Researcher: The target is bL21, a protein of the bacterial large ribosomal subunit, and the binder is an antibody Fv. Where do they meet?

Target: MYAIVKAGSTQQKVAVGDVIEIDQIATGVGESVTLPVVLVVDGENVSSTGLDKASVTAEVLGGTKGPKIIIQKYKNKTGYKKRQGHRQKYTQVKVTAINA

Starting design: VH: QVQLQQSGPRLVRPSQTLSLTCAISGDSVSAVARYWSWIRQSPSRGLEWLGRTHYGSSWRNDYAVSVKSRITVNPDTSRNQFTLQLNSVTPEDTALYYCARLIKIYRETYYDYWGQGTLVTVSS VL: QSALTQPASVSGSPGQSITISCTGTSSDPGLIDNVSWYQQHPDKAPKVLLYDVTSRASGVSSRFSGSKSGNTASLTISGLQAEDQADYHCSSVLNAKYWVFGGGTKLTVL

Modeller: Mainly along the strands and loops from target Ile22 to Pro36, with residues numbered sequentially along each chain. All structures and binding effects here are inferred by computation, not measured.

Researcher: What happens in the first round, heavy-chain A33S?

Modeller: It ranks worse than the start, which remains the current lead. In CDR-H1, the alanine rests against target Ser32 and Val33. A hydroxyl may be costly to bury there, but the variant cannot be placed reliably, so that is conjecture.

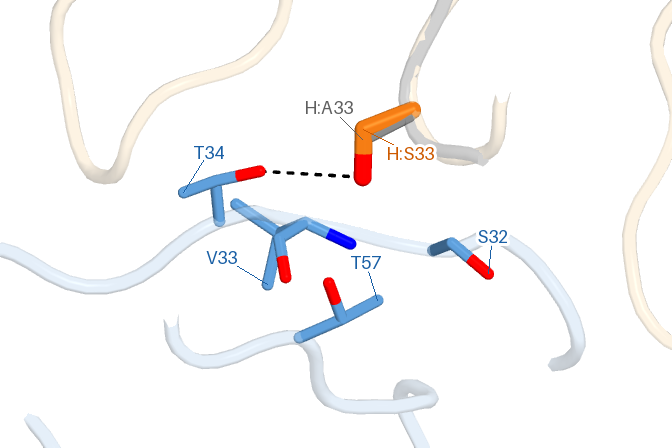
Heavy-chain A33S near target Ser32 and Val33, with the old side chain gray, the new one orange and target residues blue. Dashes in these pictures mark polar contacts in a single prediction; the description keeps to bonds found in a majority of the models.

Researcher: And light-chain N34F?

Modeller: It scores above the start and becomes the current lead. The CDR-L1 asparagine only grazes target Ala26, whereas phenylalanine lies against target Gln24, Ile25 and Ala26, probably because a broad ring covers this loop better. Light-chain Val93 also meets target Ala26, and light-chain Ala96 gains a backbone hydrogen bond with target Gly28.

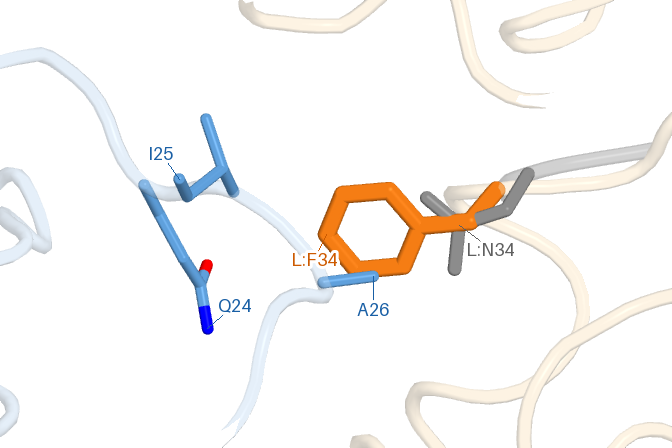
Light-chain N34F beside target Gln24, Ile25 and Ala26.

Researcher: What does heavy-chain G56S do?

Modeller: It is predicted to stabilize the complex and is carried forward. The CDR-H2 glycine hardly reaches target Ser32. Serine sits against target Glu31 and hydrogen-bonds to the backbone and side chain of target Ser32, so a small hydroxyl seems to suit this polar strand. Heavy-chain Ser57 also gains a hydrogen bond to target Glu59.

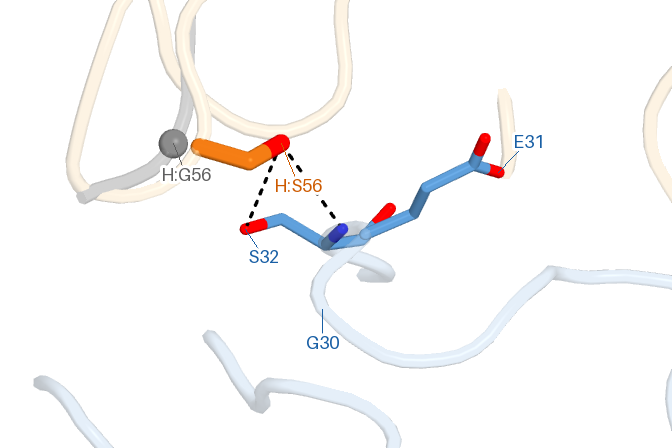
Heavy-chain G56S near target Gly30, Glu31 and Ser32, with the old binder laid onto the new pose.

Researcher: How does heavy-chain K104P fare?

Modeller: It ranks lower than the current lead. This CDR-H3 lysine forms a salt bridge with target Glu31, and touches and hydrogen-bonds to target Thr27. Proline keeps the backbone bond to target Thr34 and meets target Val33, but gives up those side-chain interactions, a likely cause. Neighbouring contacts shift too, and heavy-chain Ser57 loses its bond to target Glu59.

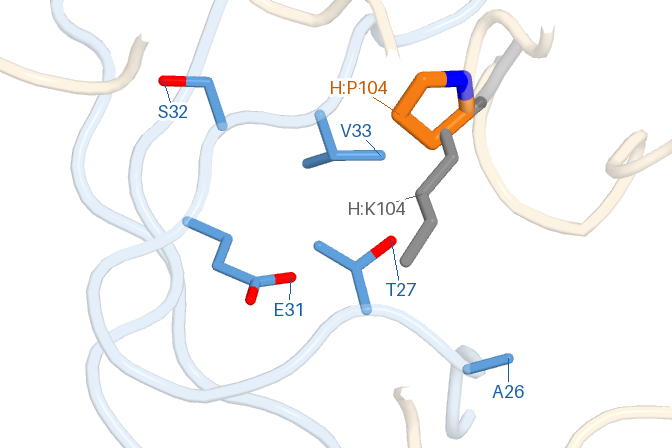
Heavy-chain K104P with target Thr27, Glu31 and Val33.

Researcher: What about heavy-chain K104P together with light-chain P29V?

Modeller: That pair scores far below the current lead. Light-chain Pro29 has no consistent target contact, and the variant's placement is uncertain, so contacts cannot explain why it falls further than K104P alone.

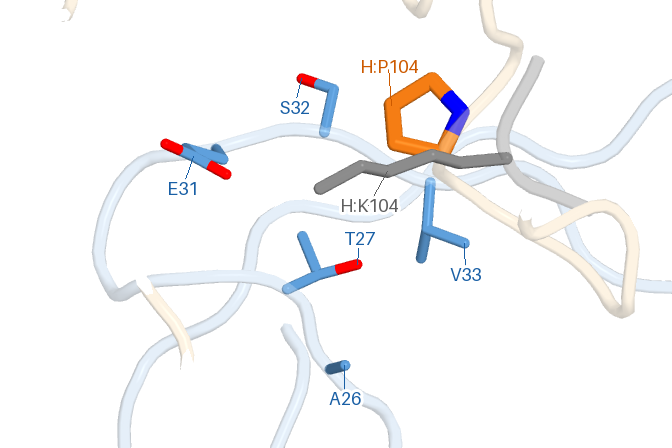
Heavy-chain K104P near target Thr27 and Glu31, with the variant laid onto the earlier design's pose.

Researcher: And heavy-chain I105Q with heavy-chain Y106H?

Modeller: Together they are expected to reduce affinity, so neither is kept. Glutamine touches target Pro36, as isoleucine does. The tyrosine nestles among target Ala7, Gly8, Ile22, Ile25 and Pro36, hydrogen-bonding to the backbone of that glycine. Histidine retains most of these neighbours but trades target Gly8 for Asp23. Greater polarity may suit this largely nonpolar patch poorly, though neither mutation is tested alone.

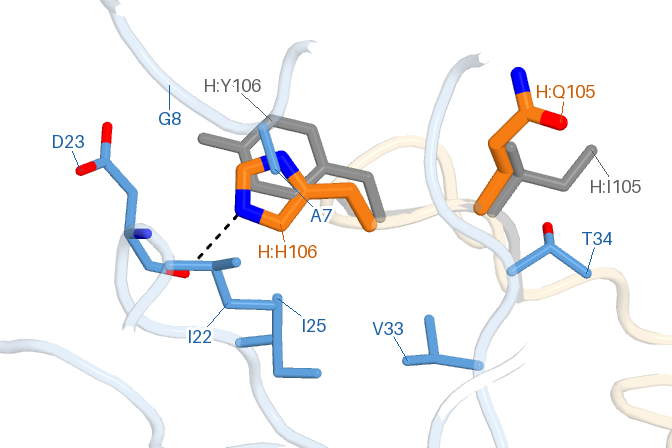
Heavy-chain Y106H and I105Q near target Ala7, Gly8, Ile22, Asp23 and Ile25.

Researcher: What comes of heavy-chain R107K?

Modeller: It ranks about level with the current lead, and arginine stays. Arginine hydrogen-bonds to the backbone of target Gln24, while lysine only skims target Asp23 to Ile25. That bond appears dispensable, at least when a long, positive side chain remains.

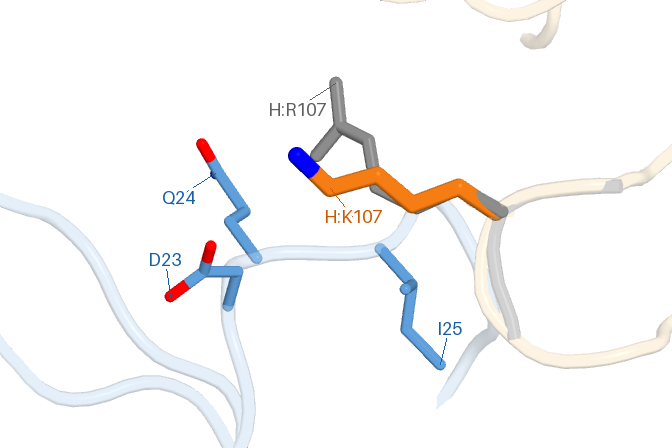
Heavy-chain R107K beside target Asp23, Gln24 and Ile25.

Researcher: How does the round with light-chain G30D go?

Modeller: The mutation is expected to enhance affinity and joins the current lead. Glycine makes no lasting target contact from this CDR-L1 position. Aspartate hydrogen-bonds to target Gln24 and forms a salt bridge with target Lys89, plausibly extending the interface through a complementary charge.

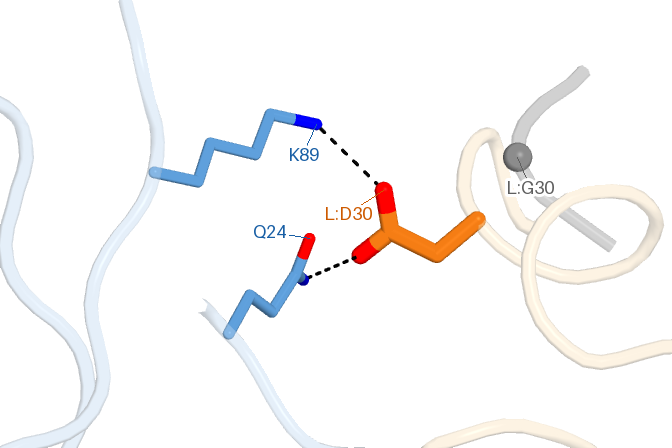
Light-chain G30D with target Gln24 and Lys89.

Researcher: What about heavy-chain A33I?

Modeller: It ranks far worse than the current lead. Isoleucine adds target Thr34 and Thr57 to alanine's contacts, but heavy-chain Val32 loses touch with target Thr57. The hydrogen bonds from heavy-chain Ser57 to target Glu59 and from heavy-chain Lys104 to target Thr27 also disappear. The branched side chain may wedge the surfaces apart, gaining contacts at its neighbours' expense.

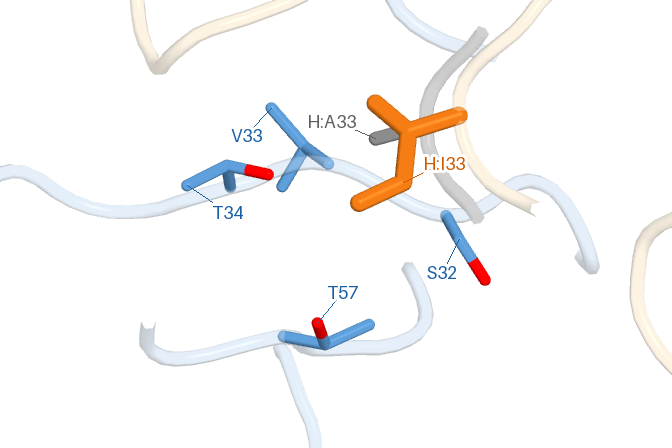
Heavy-chain A33I among target Ser32, Val33, Thr34 and Thr57.

Researcher: And heavy-chain K104N with light-chain A96K?

Modeller: The combination is predicted to destabilize the complex. Asparagine hydrogen-bonds to target Thr27 and the backbone of target Ser32, but lacks lysine's salt bridge to target Glu31 and backbone bond to target Thr34. The new CDR-L3 lysine keeps alanine's bond to target Gly28 and adds contacts along target Gln24 to Ala26, while heavy-chain Ser56 and Ser57 lose hydrogen bonds. The losses may outweigh the gains, but the mutations' effects cannot be separated.

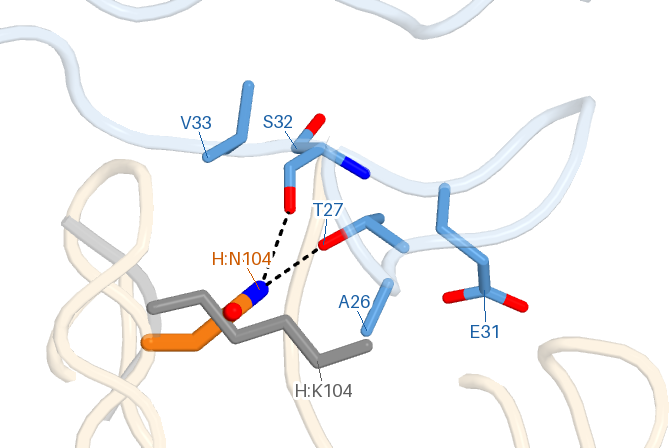
Heavy-chain K104N near target Thr27, Glu31 and Ser32.

Researcher: Where does heavy-chain R107Y land?

Modeller: It scores far below the current lead. No dependable arrangement emerges to show what replaces arginine's bond to target Gln24. Since lysine is tolerated, the rigid ring or the lost charge could be responsible.

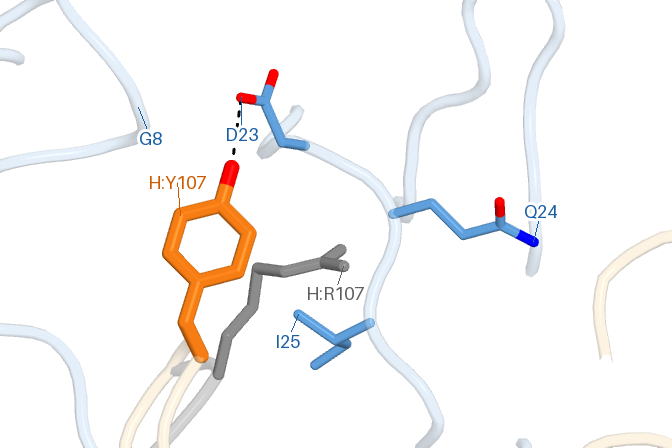
Heavy-chain R107Y near target Gly8, Asp23, Gln24 and Ile25.

Researcher: What does light-chain F34H give?

Modeller: A design that ranks lower, so phenylalanine stays. Histidine keeps the contact with target Ala26 but loses target Gln24 and Ile25. A smaller, more polar ring apparently covers the loop less well.

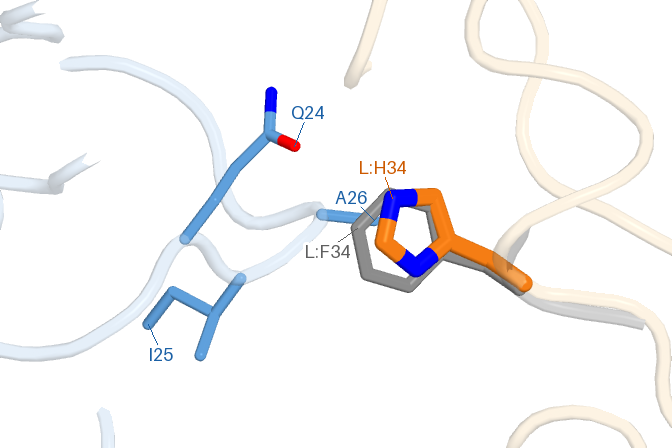
Light-chain F34H beside target Gln24, Ile25 and Ala26.

Researcher: And heavy-chain Y35S with light-chain F34W?

Modeller: This pair ranks higher, and both enter the current lead. Tryptophan covers target Gln24 to Ala26, as phenylalanine does. The CDR-H1 tyrosine leans on target Glu31 and bonds to the backbone of target Ser32, whereas serine only brushes that glutamate.

The surroundings rearrange as well. Heavy-chain Ser56 switches its bond from the backbone of target Ser32 to that of Gly30, heavy-chain Arg60 gains one to the backbone of target Val29, and heavy-chain Ser57 loses target Glu59. Heavy-chain Asp62 is also no longer close to the like charge of target Glu31. The larger ring or the eased repulsion could help, but neither mutation can be credited alone.

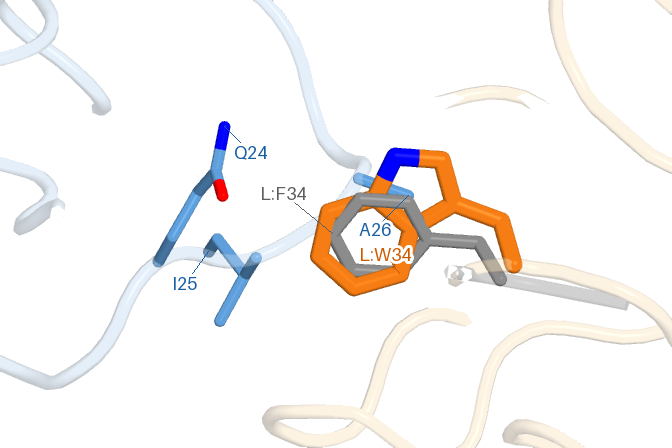
Light-chain F34W beside target Gln24, Ile25 and Ala26.

Researcher: How about heavy-chain R107D with light-chain A96Y?

Modeller: They are expected to reduce affinity greatly. Aspartate loses arginine's bond to target Gln24 and scarcely reaches target Ile25. Tyrosine turns alanine's faint contacts with target Ala26 to Gly28 into close ones and hydrogen-bonds to target Gln24, while heavy-chain Ala33 gains target Thr34. Reversing the charge near target Asp23 may be costly, though the tyrosine could also contribute.

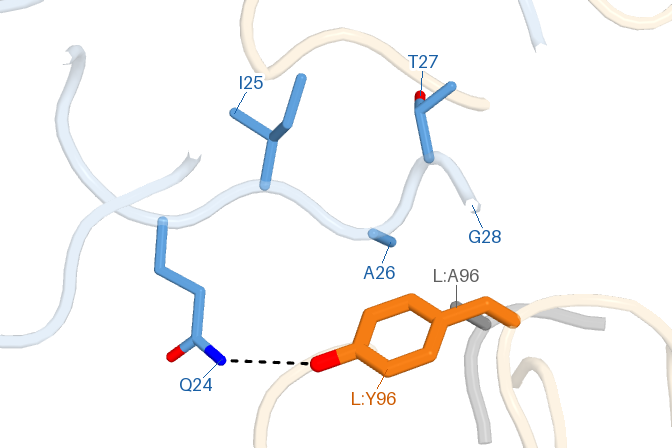
Light-chain A96Y along target Gln24 to Gly28.

Researcher: What happens with heavy-chain V32T and heavy-chain K104Q?

Modeller: The variant ranks far lower than the current lead. Valine sits against target Ser32 and Thr57, which the similarly sized but polar threonine only grazes. Glutamine replaces the salt bridge to target Glu31 with a neutral hydrogen bond and adds one to the backbone of target Ser32. Heavy-chain Arg60 also loses target Val29. Looser packing and lost charge may both matter.

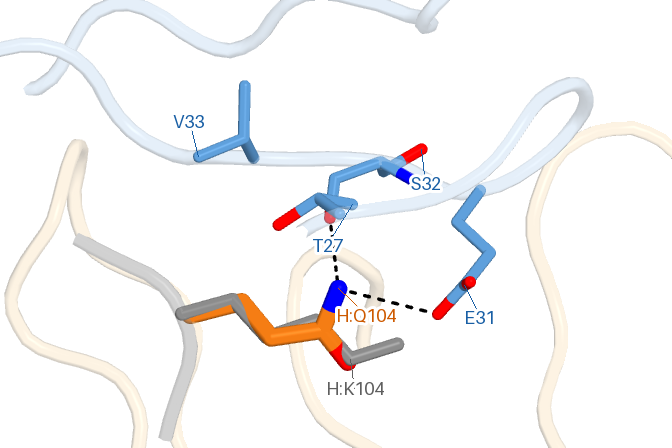
Heavy-chain K104Q with target Thr27, Glu31, Ser32 and Val33.

Researcher: And heavy-chain Y106L?

Modeller: It scores about the same, leaving the current lead unchanged. Leucine keeps the backbone bond to target Thr34 and the contact with target Pro36, but drops tyrosine's other partners. New contacts from heavy-chain Ile105 to target Pro36 and from heavy-chain Arg107 to target Ile25 may compensate. Despite its reach, the aromatic ring seems replaceable.

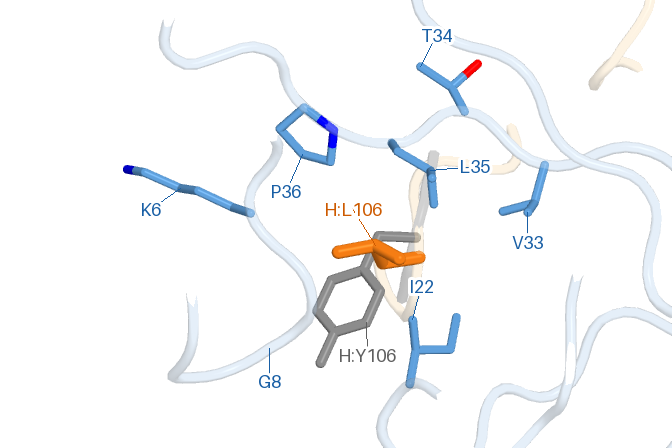
Heavy-chain Y106L near target Gly8, Ile22, Thr34 and Pro36.

Researcher: Which design ranks best overall?

Modeller: The one carrying heavy-chain Y35S and G56S with light-chain G30D and N34W. It ranks far better than the start, and its interface is predicted with confidence.

Final design: VH: QVQLQQSGPRLVRPSQTLSLTCAISGDSVSAVARSWSWIRQSPSRGLEWLGRTHYSSSWRNDYAVSVKSRITVNPDTSRNQFTLQLNSVTPEDTALYYCARLIKIYRETYYDYWGQGTLVTVSS VL: QSALTQPASVSGSPGQSITISCTGTSSDPDLIDWVSWYQQHPDKAPKVLLYDVTSRASGVSSRFSGSKSGNTASLTISGLQAEDQADYHCSSVLNAKYWVFGGGTKLTVL

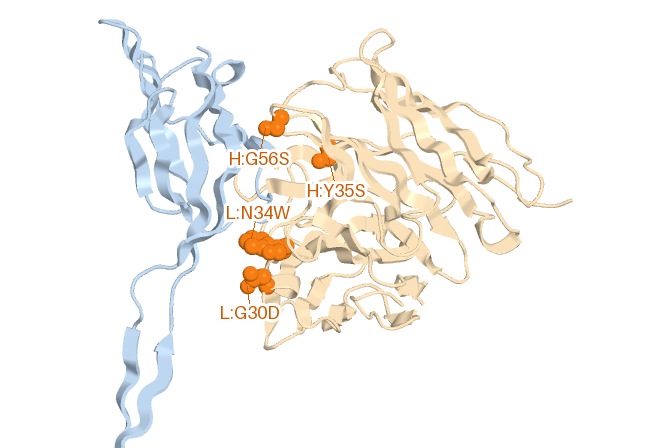
The whole final complex, with the target pale blue, the binder pale orange and side chains that differ from the start as orange spheres.

Researcher: So what does this target want from a binder?

Modeller: On the light chain, the predictions favor a large aromatic at position 34, over target Gln24 to Ala26, and an aspartate at 30, facing target Lys89. On the heavy chain, they favor serine at 56 beside target Ser32, alanine at 33, and lysine at 104, which joins heavy-chain Arg52 in pairing with target Glu31. Heavy-chain 106 accepts tyrosine or leucine, its backbone bonded to target Thr34, and heavy-chain 107 accepts arginine or lysine. Serine at heavy-chain 35 is supported only alongside the light-chain tryptophan.

They disfavor serine or isoleucine at heavy-chain 33, tyrosine at heavy-chain 107, histidine at light-chain 34, and every tested variant lacking heavy-chain Lys104. From paired mutations only, they also suggest avoiding an acid at heavy-chain 107 and more polar side chains at heavy-chain 32, 105 and 106.